Client: The target is the PRD domain of the GlcA/glcB genes antiterminator from Staphylococcus carnosus, and the site is a mostly helical surface with adjoining loops.

The target sequence: LVEIADDNVLQTIIEAMDIITHADRTVVDKDLMVALTDHILFAYKRIKQHQFIKNPFLIETKQLYSESYQIAVSVIEHLNKLLDIEFPEDEIGFIALHIASSKDDLSLH

The starting nanobody: EVQLLESGGGEVQPGGSLRLSCAASGFTRGFILMSWYRQAPGKQREWVSTIFGERIPIYAESVKGRFTISRDNAKNTLYLQMSSLRAEDTAVYYCATLDLNRIPSRPDDFYYWGQGTLVTVKP

Predicted complex (target, then binder):
Amino acid sequence: LVEIADDNVLQTIIEAMDIITHADRTVVDKDLMVALTDHILFAYKRIKQHQFIKNPFLIETKQLYSESYQIAVSVIEHLNKLLDIEFPEDEIGFIALHIASSKDDLSLH
Amino acid sequence: EVQLLESGGGEVQPGGSLRLSCAASGFTRGFILMSWYRQAPGKQREWVSTIFGERIPIYAESVKGRFTISRDNAKNTLYLQMSSLRAEDTAVYYCATLDLNRIPSRPDDFYYWGQGTLVTVKP
């Protein structure tokens, strides 16, 4: 029962990762995709359990890594629809930091 | 495994200066941010400063204008230049870097931490 639900959620997350591939044509590696999938699965479980985390870097992430943040928003909007949930911005911010860690440049110019 | 080692602590007079260093080693994805925290005896650990990438610092209000965070990527070292030190700055200072792999399972423990270096500002 729980295993079947986890498998469906995992497959949905994997499908959503295609958004990153199209948005960031230059940086897609296996380590990023594994880390993101794992993070999103745990964030989904936190949301289902009404456990919410704070992201002390949310404002700075949105300003300094704005491209990565928008990619994370796009992925999460897709997941929200398919999984009938709503990821909070604090979780989106951590997902954006994962994406930003694979890029070389800050978005301030 | 990431390892962080702080140094440069010691005793100073009020109004004095110290420079703390944090040597980073180990295999990791690039450091997207590095931070300084401090913990005074009997108090909770508090955030002091963060540097994003190599060049964008932010500071706690209590240290703005007195402390400067910087980073040297060639030496893989984080610095905290402290000036105009006050008695309330007495604490063990820790450097930290974000462990993105911990966030999935431990949302309240997402840093690698150093062992700390003691700063004492004499009364």

How do they meet?

Consultant: Nobody has made or assayed these binders; all structures and binding effects are predictions. Numbering each chain sequentially, CDR1 reaches target Y65 and S101, CDR2 covers target E60 and L64, and CDR3 spans target H39, F42 and F94.

Client: What does I56T do in CDR2?

Consultant: It probably ranks worse, so the parent sequence stays. Binder I56 rests against target L64 and L108, while the variant cannot be placed reliably. Lost hydrophobic contact may matter in this background.

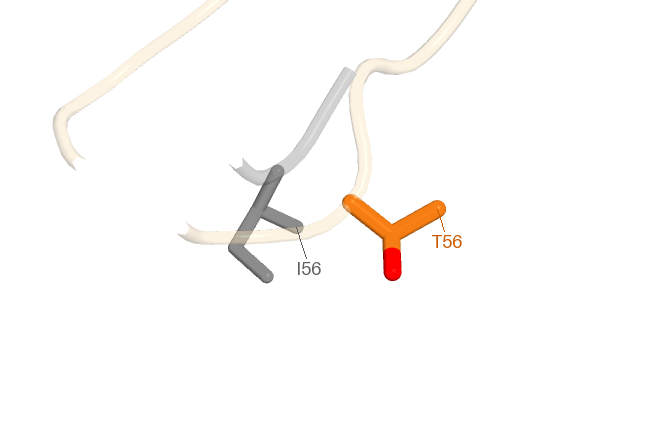
I56T with the old binder overlaid on the new pose, old side chain gray and new orange; target residues, blue in close-ups, are too distant to appear. In every panel, a dashed line is a polar contact in that particular model; a bond that most other predictions lack is treated as absent in the text.

Client: And R29L in CDR1?

Consultant: That is expected to hurt and is dropped. Binder R29 hydrogen-bonds to target S101, which leucine's side chain cannot do. The position may need polar reach, though the variant has no dependable pose to inspect.

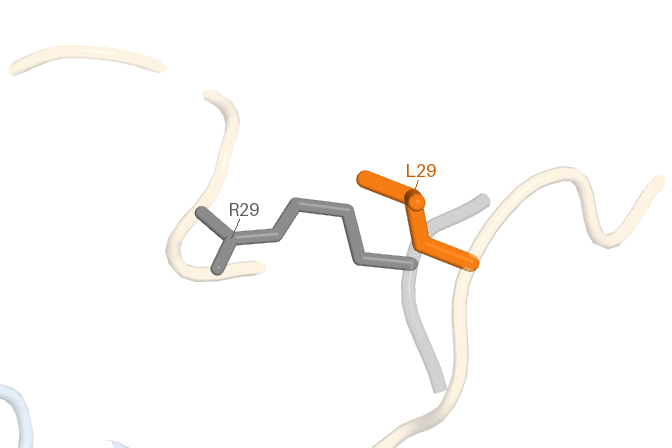
R29L with the old binder overlaid on the new pose and no target residue in range.

Client: How about G30S/P104A?

Consultant: It ranks better and becomes the parent sequence. Neither residue at binder position 30 makes steady target contact. In CDR3, A104 keeps proline's contact with target H39 and backbone hydrogen bond to R46, but leaves F42. Binder I32 also loses packing against target Y65 and A100, so the contacts don't explain the gain.

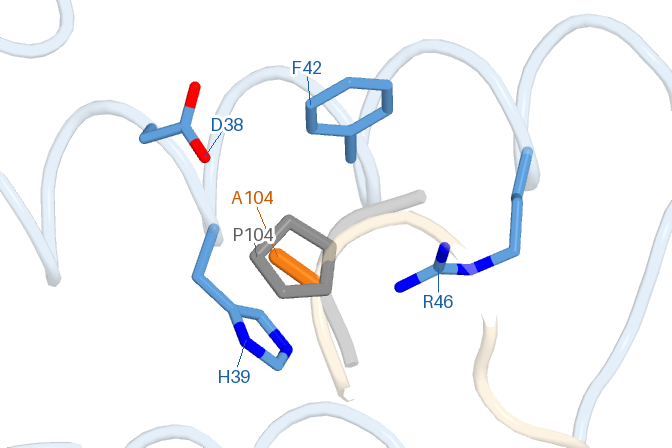
P104A with target D38, H39, F42 and R46.

Client: What happens with E54V/S105Y/F110Y?

Consultant: This variant comes out ahead in the prediction and is carried forward. Binder position 54 still has no steady partner, Y105 meets target F42 as serine did, and position 110 loosens its contact with target F57. Binder I32 regains its lost packing, and L100 adds a backbone hydrogen bond to target H98. Aromatic packing at F42 may contribute, but no mutation is isolated.

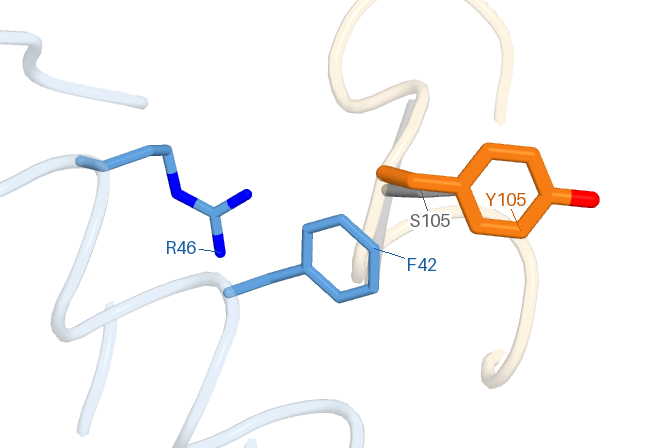
S105Y with target F42 and R46.

Client: And N101K/I103N in CDR3?

Consultant: It scores below the parent sequence and is set aside. Binder N101 grazes target A35 and H98, whereas lysine finds no steady partner. Binder I103 lies against target H39 and F94; asparagine instead hydrogen-bonds to D38 and touches F42 in a shifted pose. That aromatic patch may prefer a nonpolar partner.

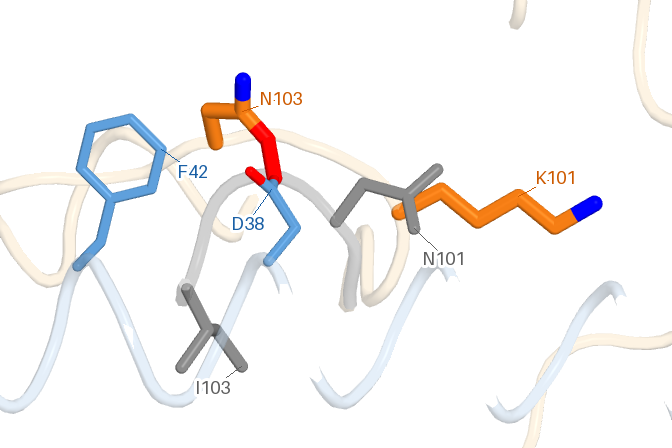
N101K/I103N with target D38 and F42, the old binder overlaid on the new pose.

Client: What about G53D/A104P?

Consultant: The pair is predicted to be harmless, but brings no gain and isn't kept. In CDR2, D53 hydrogen-bonds to target Y65, as glycine's backbone did. Binder P104 keeps target H39, adds F42 and loses the R46 bond as the pose shifts. These changes may offset one another.

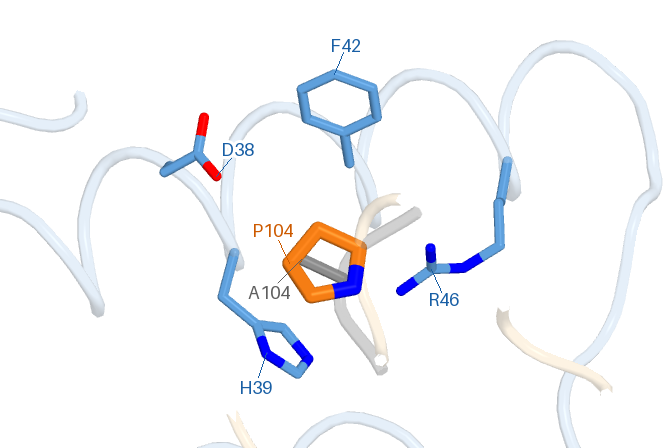
A104P with target D38, H39, F42 and R46.

Client: How does S30I/L100N/N101L fare?

Consultant: It ranks far worse and is discarded. Binder S30 and N101 only brush the target, but L100 sits against target L97 and H98 and bonds to H98 through its backbone. Making that leucine polar is a plausible cause, though with combined mutations and no trustworthy pose, this remains an inference.

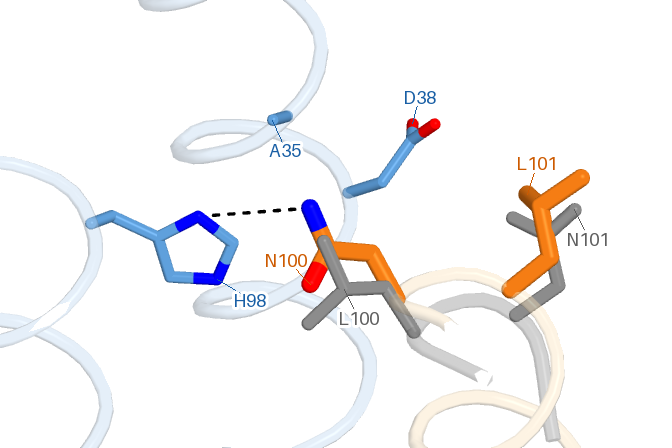
L100N/N101L with target A35, D38 and H98, the old binder overlaid on the new pose.

Client: And G53S?

Consultant: It is expected to help and joins the parent sequence. Serine keeps glycine's backbone hydrogen bond to target Y65 and adds a side-chain bond to it. Binder V54 now reaches target L64, while binder F52 leaves target F57. The small hydroxyl probably helps secure CDR2.

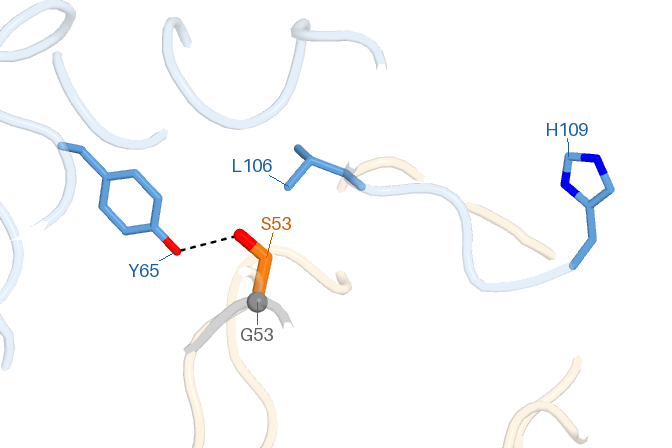
G53S with target Y65, L106 and H109.

Client: What does I103V change?

Consultant: It ranks about level, so isoleucine stays. Valine keeps target F94 but loses H39, while binder T28 gains contact with target L106. A slightly smaller aliphatic side chain seems sufficient.

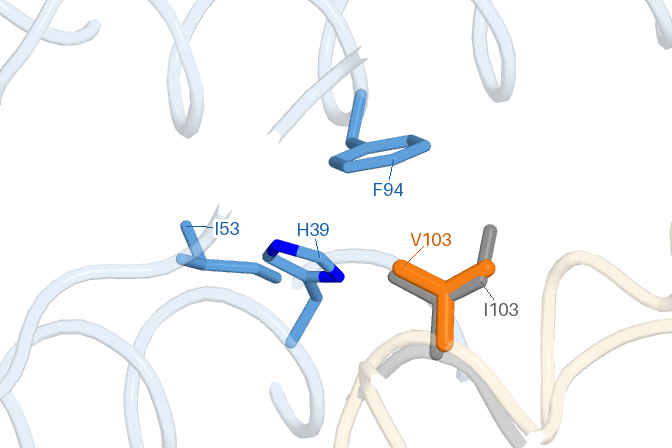
I103V with target H39, I53 and F94.

Client: How about R29Q/F52W?

Consultant: This one comes out behind in the prediction and is dropped. Glutamine loses binder R29's salt bridge to target D29 and only skims S101. In CDR2, W52 adds target F57 to phenylalanine's E60, L64 and Y65 contacts, but binder I32 loses its backbone bond to Y65, and binder I58 leaves E60. Lost charge or added bulk could be responsible.

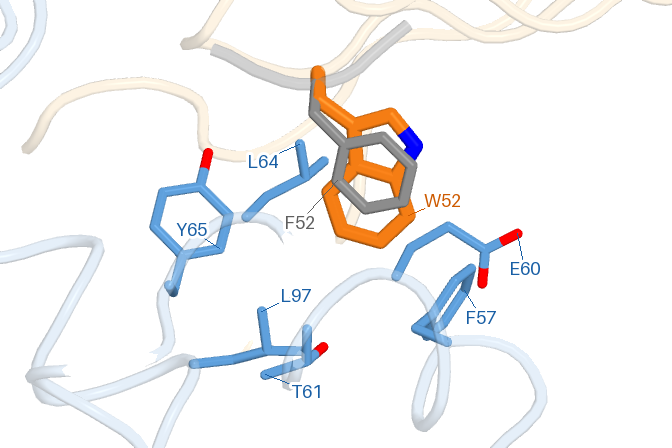
F52W with target F57, E60, L64 and Y65.

Client: And F31L/I56T?

Consultant: It scores above the parent sequence and replaces it. Binder F31 hardly reaches target L106, and leucine has no steady contact. T56 touches target L64, as isoleucine did. Meanwhile, binder R29 gains a salt bridge to target D105, and S30 engages target S101 and D104. CDR1 may settle better, but I56T's probable harm alone comes from another background, so F31L cannot take sole credit.

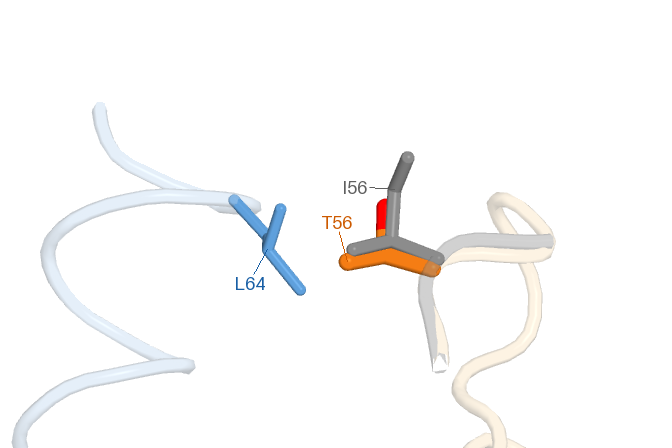
I56T with target L64.

Client: What about S30N?

Consultant: It is predicted to be harmful, so serine stays. Binder S30 hydrogen-bonds to target D104 and, through its backbone, to S101 and D105. Asparagine instead bonds to the S101 backbone and touches target L108. Despite new bonds nearby, binder R29 loses its D105 salt bridge and binder S53 its D104 bond. The larger amide appears to disturb this polar network.

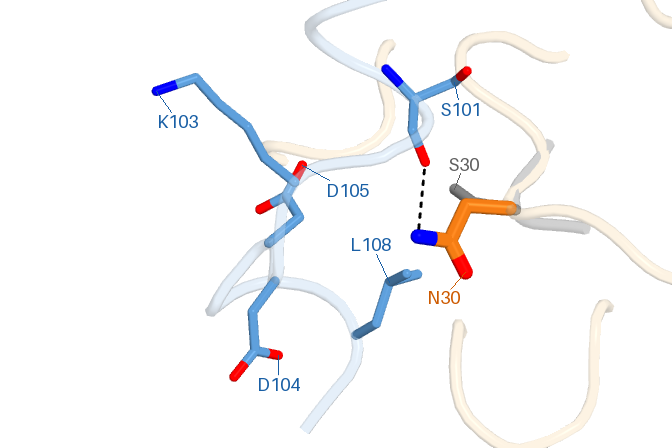
S30N with target S101, D104, D105 and L108.

Client: And I103W?

Consultant: Tryptophan ranks worse and isn't adopted. It keeps target H39 and F94 and adds I53, but binder A104 loses target H39 and R46, and binder L100 loses its bond to target H98. The large ring probably displaces its neighbors.

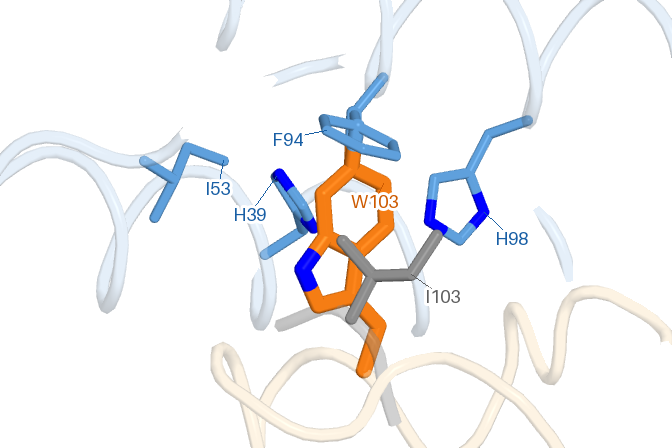
I103W with target H39, I53, F94 and H98.

Client: How does I32L/Y105L/P107E do?

Consultant: It scores far below the parent sequence, which stands. Binder L32 retains target Y65, A100 and S101 and adds L97, and L105 still meets target F42. Binder P107 rests on target R46 and I53, whereas glutamate makes no stable contact. Losing proline's packing and rigidity may be costly, though the other mutations could contribute.

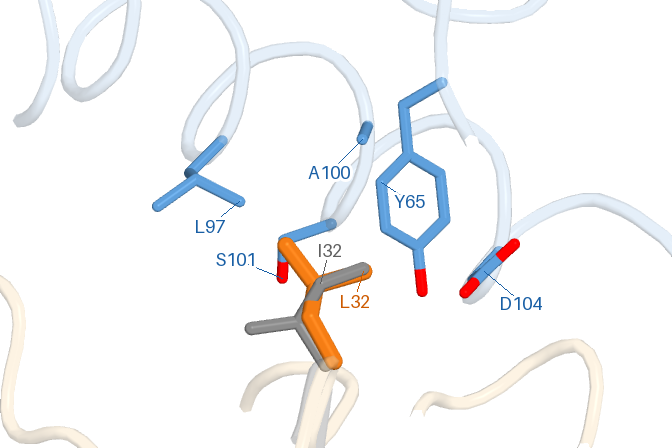
I32L with target Y65, L97, A100 and S101.

Client: What about V54W/Y110W?

Consultant: That is expected to hurt greatly and is rejected. Binder V54 lies against target L64 and Y65, but tryptophan has no lasting contact there. W110 keeps target F57 and adds P56. Binder S30 loses its bonds to target S101 and D104, suggesting that the added bulk unsettles CDR1.

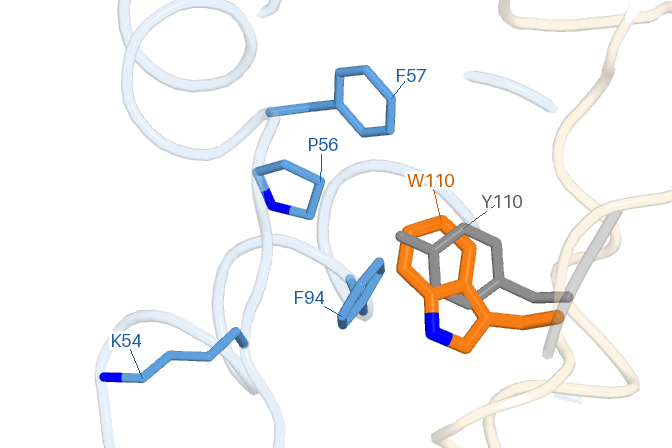
Y110W with target K54, P56, F57 and F94.

Client: And V54G/Y105P?

Consultant: It comes out about even in the prediction, leaving the parent sequence unchanged. Glycine gives up target L64 and only grazes Y65. Proline keeps target F42 and adds a backbone bond to R46. Binder I103 moves from target H39 and F94 to F42, while binder Y110 and P107 take up the vacated partners, which may compensate.

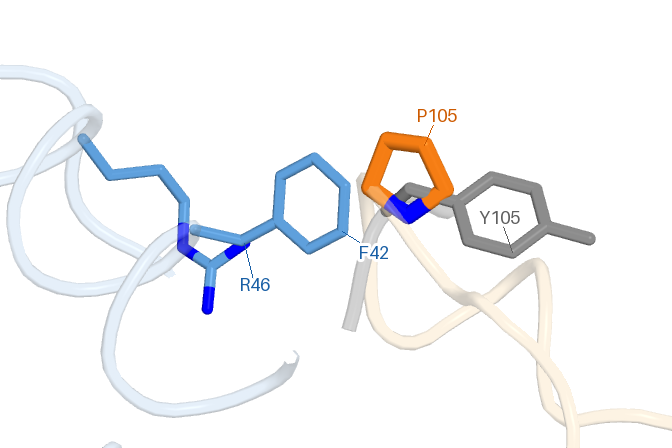
Y105P with target F42 and R46.

Client: Which design is best overall?

Consultant: The one carrying G30S/F31L/G53S/E54V/I56T/P104A/S105Y/F110Y. It ranks far better than the start, with moderate confidence in its predicted interface.

Its sequence: EVQLLESGGGEVQPGGSLRLSCAASGFTRSLILMSWYRQAPGKQREWVSTIFSVRTPIYAESVKGRFTISRDNAKNTLYLQMSSLRAEDTAVYYCATLDLNRIAYRPDDYYYWGQGTLVTVKP

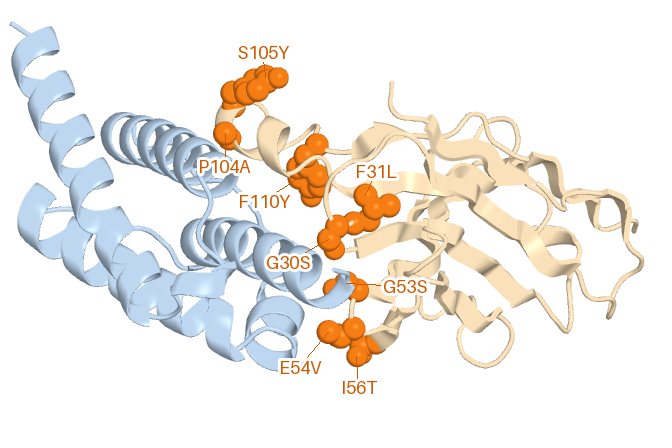
The final complex, target pale blue and binder pale orange, with side chains that differ from the start as orange spheres.

Client: What does this target want from a binder?

Consultant: The predictions favor a polar network beside moderately sized hydrophobic contacts. On the polar side, they favor positively charged binder R29 near target D105, and small hydroxyls at binder S30 and S53 for target D104 and Y65.

For packing, they favor aliphatic binder I32 against target Y65 and A100, L100 against target L97 and H98, and isoleucine or valine at 103 against target F94. Aromatic binder F52 covers target L64 and Y65, and rigid P107 meets target R46 and I53, although several of these preferences rest on combined mutations. Binder positions 104 and 105, near target H39 and F42, appear more tolerant.

The predictions argue against removing the charge at binder position 29, enlarging 30, or making 100, 103 or 107 polar. They also discourage extra bulk: every variant introducing tryptophan ranks worse, even where the ring touches more of the target.